# Mutations in a minibinder against a halobacterial demethylmenaquinone methyltransferase

A lone histidine stood among the aliphatic and polar residues of the binding site on demethylmenaquinone methyltransferase from Halobacteria, the target of a 65-residue helical minibinder. All structures and binding outcomes described here were computed rather than measured.

Target sequence: MVIDNFDRPSDDQLSALEQVDPNELGHHRHFGHSSPELRFMRTASSANIVGSALTVRIPPVDGTMVHKATELAEPGDVIVIQMDGHETNAPWGEVTTHAAVASGAQGVVIDGAVTDTAAIRDIDFPVFARARSNRTVYRLRQSLGGDINVPVQVGGAVVQPGDVAIGNEDGVVFVPQDEIDHVIEHYTGGDGAESEIIDRLYEGESLADISGANDRIAERDLS

Starting binder sequence: MTIKQVYRQVFRIIFSKDFDSPENQERLEELREELERLMEEEGASEYIVRTYRRIIRRQIRAKRQ

Predicted structure:
């Protein structure tokens, strides 16, 4: 099933989310955190992405819906691919990367493998995936199924079409659309308190004192 | 030409073997100016304008390394 009419975040929301550090969201279990096994594949000079998720679900070995997704992508979109059955056949390589760039997509998240990583690095396109593989999906005579813009699961995170993918070198976090305004209000601009803590550490203060860890250890020993 | 068509022509030049030729550099500049005019005429949001500019600049920089 191909759904091409779904709600995306507003352009203002996407712009504001560019100020969010996904590692700040990592302290909270409310957001869709992908498994650490979905890694930046070093296919770009920067791993940083912020974009509306265009979700794709594919059966094993059939990349038909991935090709359709590259046609449907809007500028700034992040293509998010669930592979049924955890297949080692990569649904993404150099040609799909060129198609994604041509549509204005800024990156791809694959719960599966990627191929052609040297060529993709020359293109400078961020890929997050489980593995690299020289095996690709097959060109079949008829589609085995799949869907575009349905709910998917990638790295244990449930992703709706239009959720915001926020990625860096450490991974990808997915912000549900109904959480976007909360994230903008509470998690943009970084926190100058960390800079102050770093200064204190180099002046000789203990992190265990600053964080309260020493107090918590002492309290446990007294209980 | 539409915004998408102009944008794709920009990348046809960026990924061409003769990217550095004076002819292609002049065409690239003309296409980027046309893209800016089209985005203004169609009222593209600041986010869309910035997104296209960022992708183009990133790819040009990668090609010139």
């Amino acid at each position: 099933m191909v759904i091409d009419n779904f709600d995306r975040p507003s352009d203002d929301q996407l712009s504001a989310l560019e100020q969010v550090d996904p590692n700040e969201l990592g302290h909270h279990r409310h957001f869709g955190h992908s498994s650490p096994e979905l890694r930046f594949m070093r296919t770009a000079s920067s791993a940083n992405i912020v974009g509306s998720a265009l979700t794709v679900r594919i059966p094993p070995v059939d990349g038909t819906m991935v090709h359709k997704a590259t046609e449907l992508a809007e500028p700034g979109d992040v293509i998010v691919i669930q592979m049924d059955g955890h297949e080692t056949n990569a649904p993404w390589g150099e040609v799909t990367t060129h198609a994604a760039v041509a549509s204005g997509a800024q990156g791809v998240v694959i719960d599966g493998a990627v191929t052609d990583t040297a060529a993709i690095r020359d293109i400078d396109f961020p890929v997050f995936a489980r593995a690299r593989s020289n095996r690709t999906v097959y060109r079949l005579r008829q589609s085995l199924g799949g869907d575009i813009n349905v709910p998917v699961q990638v790295g244990g995170a449930v992703v709706q079409p239009g959720d915001v993918a926020i990625g860096n070198e450490d991974g990808v976090v997915f912000v549900p659309q109904d959480e976007i305004d909360h994230v903008i209000e509470h998690y943009t601009g970084g926190d100058g308190a960390e800079s102050e803590i770093i200064d204190r550490l180099y002046e000789g203060e203990s992190l265990a004192d600053i964080s309260g860890a020493n107090d918590r250890i002492a309290e446990r020993d007294l209980s | 030409m539409t915004i998408k068509q102009v944008y794709r022509q920009v990348f046809r030049i960026i990924f061409s073997k003769d990217f550095d030729s004076p002819e292609n550099q002049e065409r690239l500049e003309e296409l980027r100016e046309e893209l800016e005019r089209l985005m203004e005429e169609e009222g593209a949001s600041e986010y869309i304008v910035r997104t296209y500019r960022r992708i183009i600049r990133r790819q040009i920089r990668a090609k010139r390394q």

Each trial mutated the parent sequence, meaning the best binder design up to that point.

## Trial 1. Y47K and I55L

Both mutations lay in binder helix 3, where Y47 rested against target D11 and L14, and I55 against target G104. The modeled complex suggested that the pair loosened binding relative to the parent sequence.

L55 still met G104. K47 kept contact with D11 but lost L14 and approached the like-charged target R8, while binder S45 lost its hold on D11. Repulsion and lost ring packing were plausible causes, although the mutations were not separated.

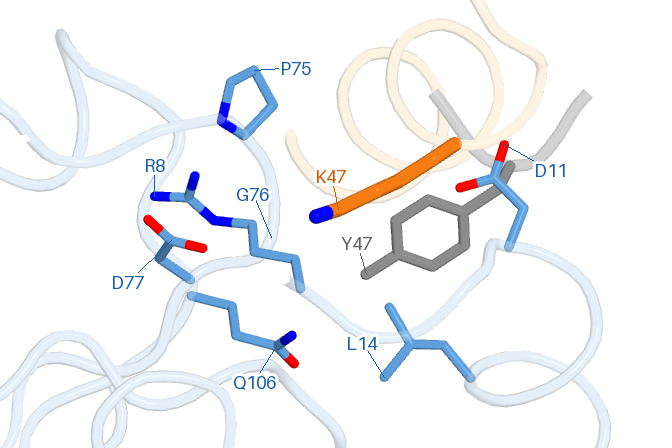
Y47K near target R8, D11 and L14, with the old side chain gray, the new one orange and target residues blue. Dashes in these pictures mark polar contacts in a single prediction; some don't hold up in repeat predictions, and the text doesn't count them.

## Trial 2. Q59N

Q59, in helix 3, lay against target I123 and hydrogen-bonded to the backbone of I123 and D124. With Q59N, the binder was predicted to bind more readily, and the mutation was carried forward.

The shorter amide only grazed I123, and binder T51 left target P75. However, binder Y47 gained contact with target E18 and hydrogen bonds to target Q106 and the V50 backbone. Shortening residue 59 may have let the helix settle more favorably around Y47.

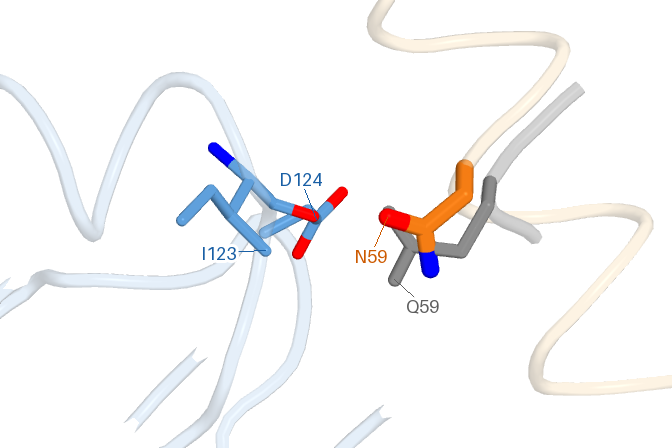
Q59N beside target I123 and D124.

## Trial 3. R54K and R58G

In helix 3, R54 formed a salt bridge with target E18, and R58 leaned on target D124. Benchmarked against the parent sequence, the double variant ranked higher for predicted binding, and both mutations were kept.

K54 hydrogen-bonded to the target N48 backbone, G58 scarcely reached D124, and binder N59 gained packing and a backbone hydrogen bond at target I123. Removing bulk perhaps allowed a closer fit, but neither mutation could be credited alone.

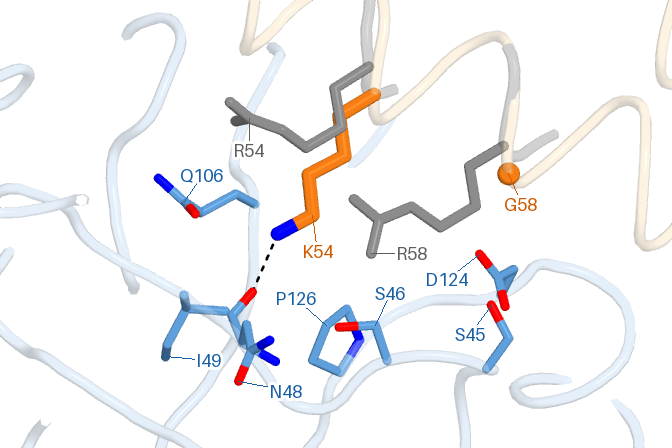
R54K and R58G with target N48, Q106 and D124.

## Trial 4. F11L

F11, in helix 1, sat against target V101. The model estimated that F11L boosted binding, and it joined the parent sequence.

L11 kept the V101 contact, while binder N59 lost its packing against target I123. Leucine may have suited the small hydrophobic patch better, but the contacts did not explain the gain.

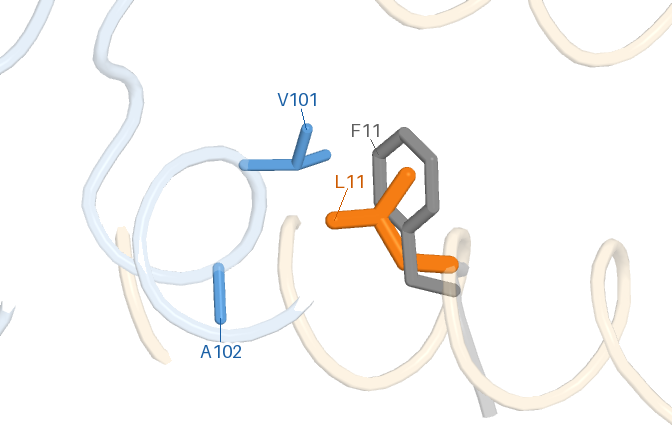
F11L facing target V101 and A102.

## Trial 5. V6A and G58R

V6, in helix 1, had no stable target contact, and G58 only brushed target D124. Together, V6A and G58R were predicted to make the binder bind worse, and neither was kept.

A6 also stayed clear of the target. The restored arginine formed a salt bridge and a backbone hydrogen bond with D124, but binder K4 lost contact with target P75. Either bulk at position 58 or altered packing within the binder could have outweighed the new bonds.

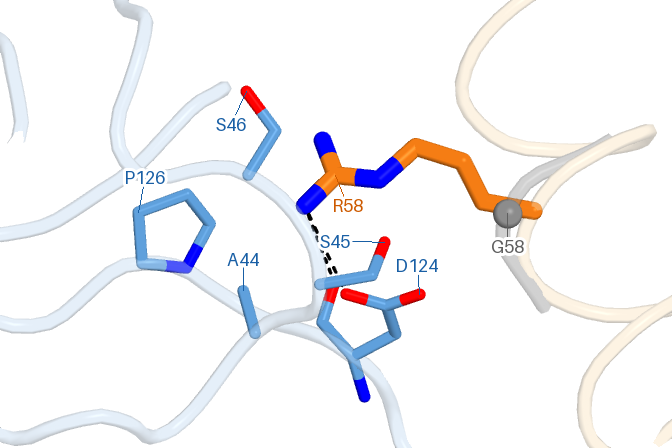
G58R near target S46, D124 and P126.

## Trial 6. K4E and Y7F

In helix 1, K4 touched target P75, while Y7 covered target V101, A102 and G104 and hydrogen-bonded to the V101 backbone. The prediction flagged a possible affinity loss, and the pair was dropped.

E4 made no lasting contact, and F7 retained only G104. Loss of the tyrosine hydroxyl, and with it the backbone bond, was a likely cause, though the charge reversal may have contributed.

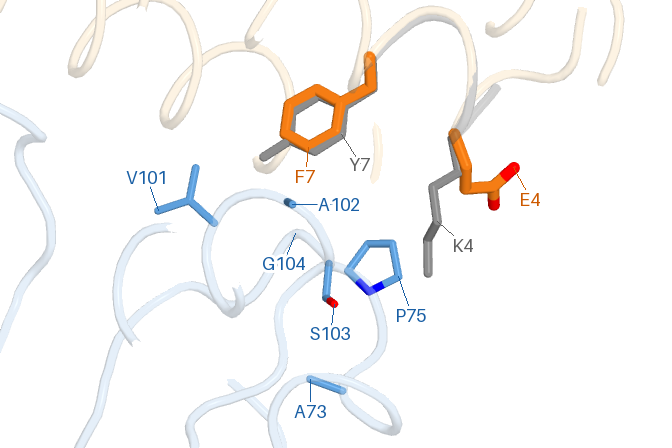
K4E and Y7F with target P75, V101, A102 and G104.

## Trial 7. R8K

Binder R8, in helix 1, donated a hydrogen bond to the backbone of target A102. The modeled complex suggested that R8K left binding about the same, so the parent sequence stood.

K8 merely skimmed A102, binder K4 left target P75, and binder R61 gained a hydrogen bond to target S45. The A102 bond appeared either dispensable or offset by the new one.

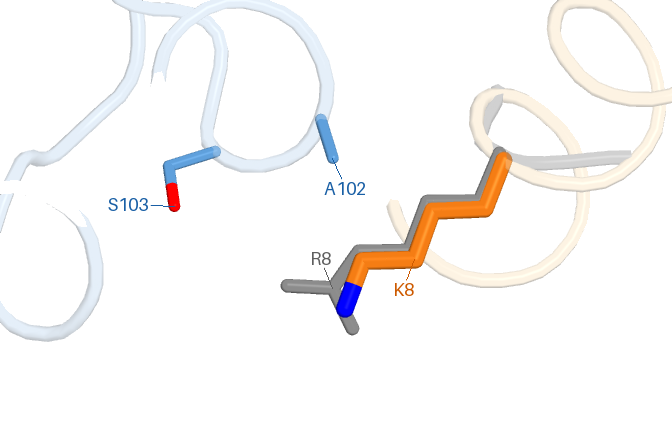
R8K beside target A102 and S103.

## Trial 8. Y47E

Binder Y47 nestled among target D11, L14, S15, E18 and G76, hydrogen-bonding to Q106 and the V50 and G76 backbones. With Y47E, the binder was expected to bind far less readily, and the mutation was discarded.

Of these partners, E47 kept only the like-charged D11, which binder S45 released. At target P75, binder I48 and T51 replaced K4. Losing the ring and its hydrogen bonds probably drove the decline, compounded by repulsion.

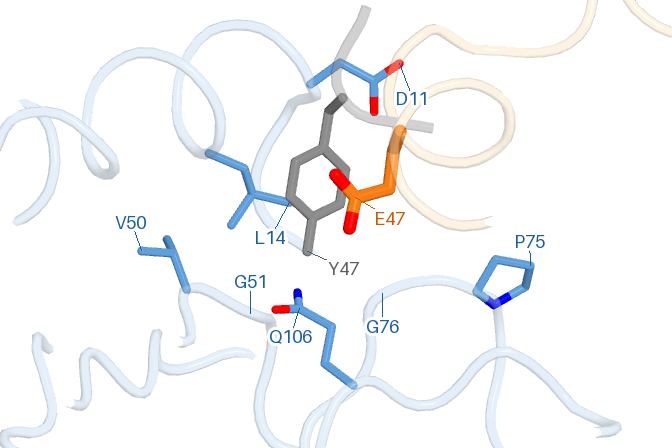
Y47E among target D11, L14, V50, G76 and Q106.

## Trial 9. I55F

Binder I55 lay over G104 in a target loop. Against the parent sequence, the I55F variant ranked lower for predicted binding and was not retained.

F55 reached target V101, Q106 and F125 instead, and binder Y7 also lost G104. The larger ring may have disturbed the close approach that a glycine surface permits.

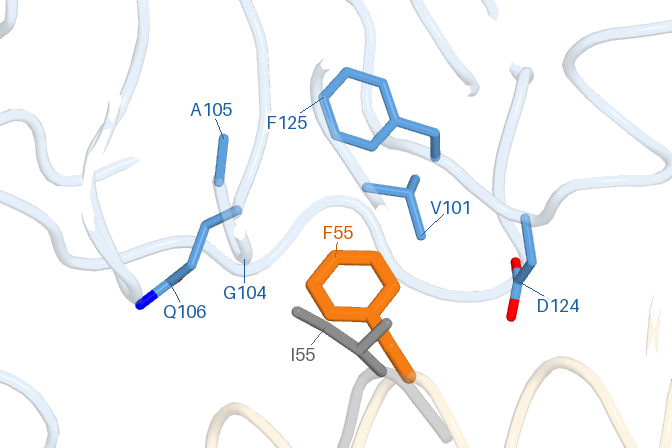
I55F with target V101, G104, Q106 and F125.

## Trial 10. Y47R

Binder Y47 linked the target helix bearing D11 and L14 to V50, G76 and Q106. The model estimated that Y47R greatly diminished binding, so the tyrosine stayed.

R47 formed a salt bridge with D11 and a hydrogen bond to the target P75 backbone, but lost the tyrosine's other partners. Since both charges fared poorly here, the pocket seemed to favor the shape and hydroxyl of tyrosine over charge pairing.

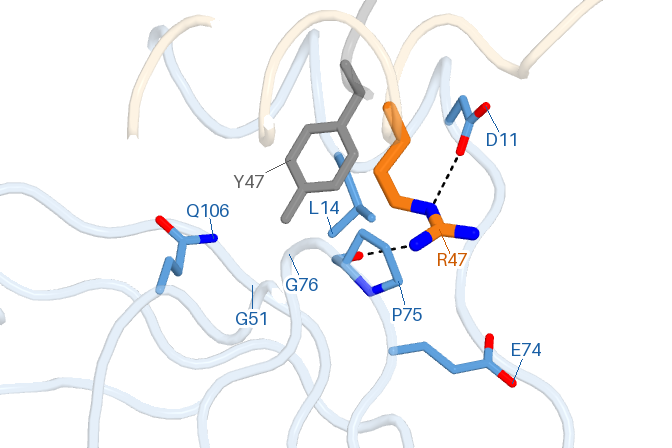
Y47R among target D11, L14, P75 and Q106.

## Trial 11. Y52M and K54Q

In helix 3, Y52 rested on target P75, and K54 bonded to the target N48 backbone. Y52M with K54Q was predicted to make the binder bind far worse, and both were set aside.

The variant could not be placed reliably on the target, so its contacts were unknown. Aromatic rings stack well on proline, making the loss of Y52 a plausible cause, but K54Q could also have been responsible.

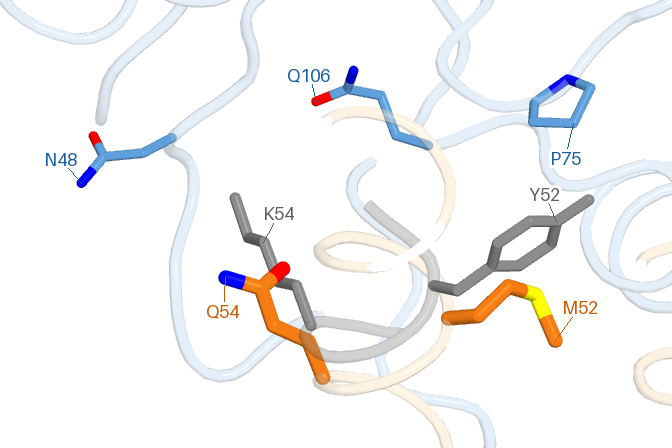
Y52M and K54Q laid onto the parent's pose, near target N48, P75 and Q106.

## Trial 12. K4L

Binder K4 contacted target P75 from the start of helix 1. The prediction flagged K4L as possibly neutral for affinity, and the parent sequence was retained.

L4 left P75 and lightly touched target A102 and S103, while binder R61 bonded to target S45. The lysine's contact therefore seemed to contribute little.

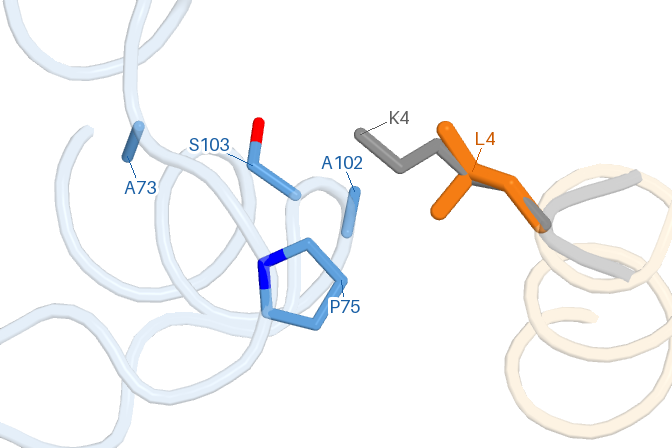
K4L near target P75, A102 and S103.

## Trial 13. N59F

Binder N59 made only glancing contact with target V101, I123 and D124. The modeled complex suggested that N59F loosened binding, and it was not adopted.

F59 pressed against those same residues, but binder Y47 lost target E18 and its bond to the V50 backbone. This partly reversed the changes of trial 2, suggesting that bulk at position 59 compromised the seating of Y47.

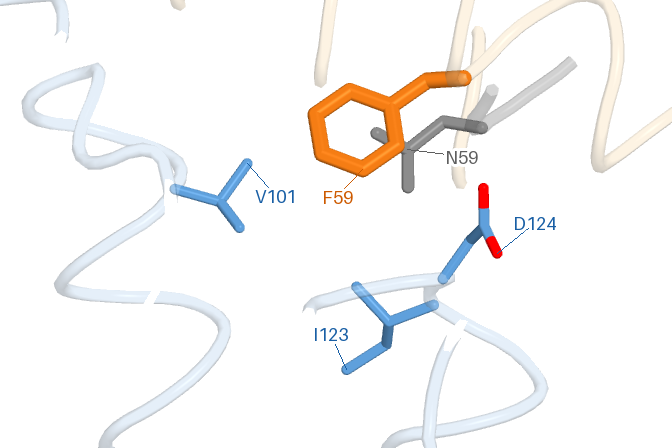
N59F facing target V101, I123 and D124.

## Trial 14. R8M

R8M replaced the binder arginine that bonded to the target A102 backbone. The variant ranked about equally with the parent sequence for predicted binding and was not carried forward.

M8 lay against A102 without that bond. Binder K4 and Y7 lost target P75 and G104, respectively, while binder R61 bonded to target S45. As methionine and lysine were both tolerated, position 8 apparently required neither arginine nor a charge.

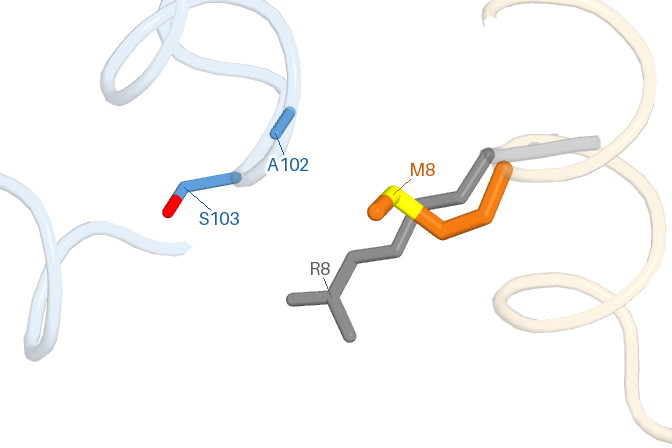
R8M beside target A102 and S103.

## Trial 15. K4F and I48N

Binder K4 touched target P75, and I48, in helix 3, lay at the fringe of target D11 and P75. The model estimated that K4F with I48N diminished binding, and the pair was rejected.

F4 contacted target P75 and S103, N48 remained marginal, and binder Y7 lost target A102. The new ring may have nudged Y7, or asparagine, a poor helix former, may have unsettled helix 3.

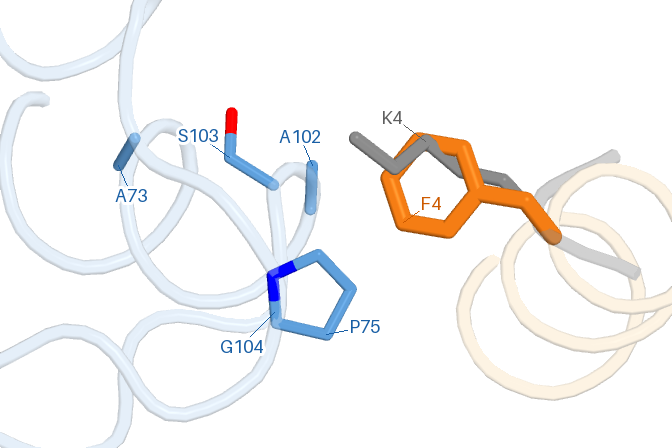
K4F near target P75, A102 and S103.

## The best design and the target's preferences

The best design carried F11L, R54K, R58G and Q59N. It ranked far above the starting binder for predicted binding, with a confidently modeled interface.

Final binder sequence: MTIKQVYRQVLRIIFSKDFDSPENQERLEELREELERLMEEEGASEYIVRTYRKIIRGNIRAKRQ

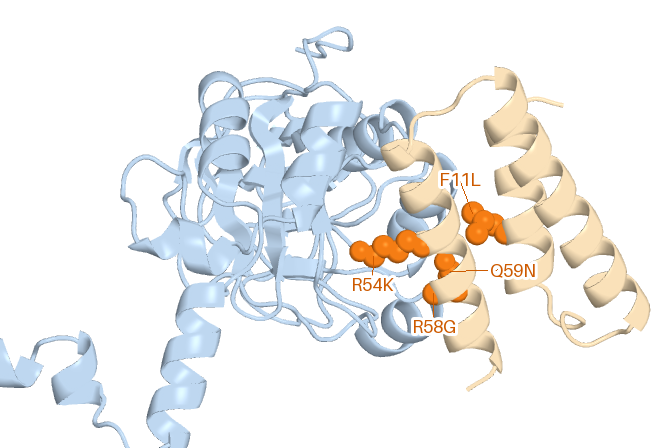
The final complex, with the target pale blue, the binder pale orange and side chains that differ from the start as orange spheres.

The predictions most clearly favored tyrosine at binder position 47, packed beside target L14 and bonded to Q106 and the V50 and G76 backbones. They also favored moderately sized aliphatic residues, with L11 on target V101 and I55 on target G104, and a compact asparagine at position 59. Paired mutations gave less direct support for Y7 at the target V101 backbone, Y52 on target P75, K54 at target N48 and glycine at position 58.

Binder F15 against target H98 and I123, S45 at target D11, and R50 at target S15 and E18 also lined the interface but were never mutated. Binder positions 4 and 8 tolerated the single mutations tried. The predictions disfavored charge at position 47 and phenylalanine at 11, 55 or 59, and extra local contacts tended not to help when Y7 or Y47 lost theirs.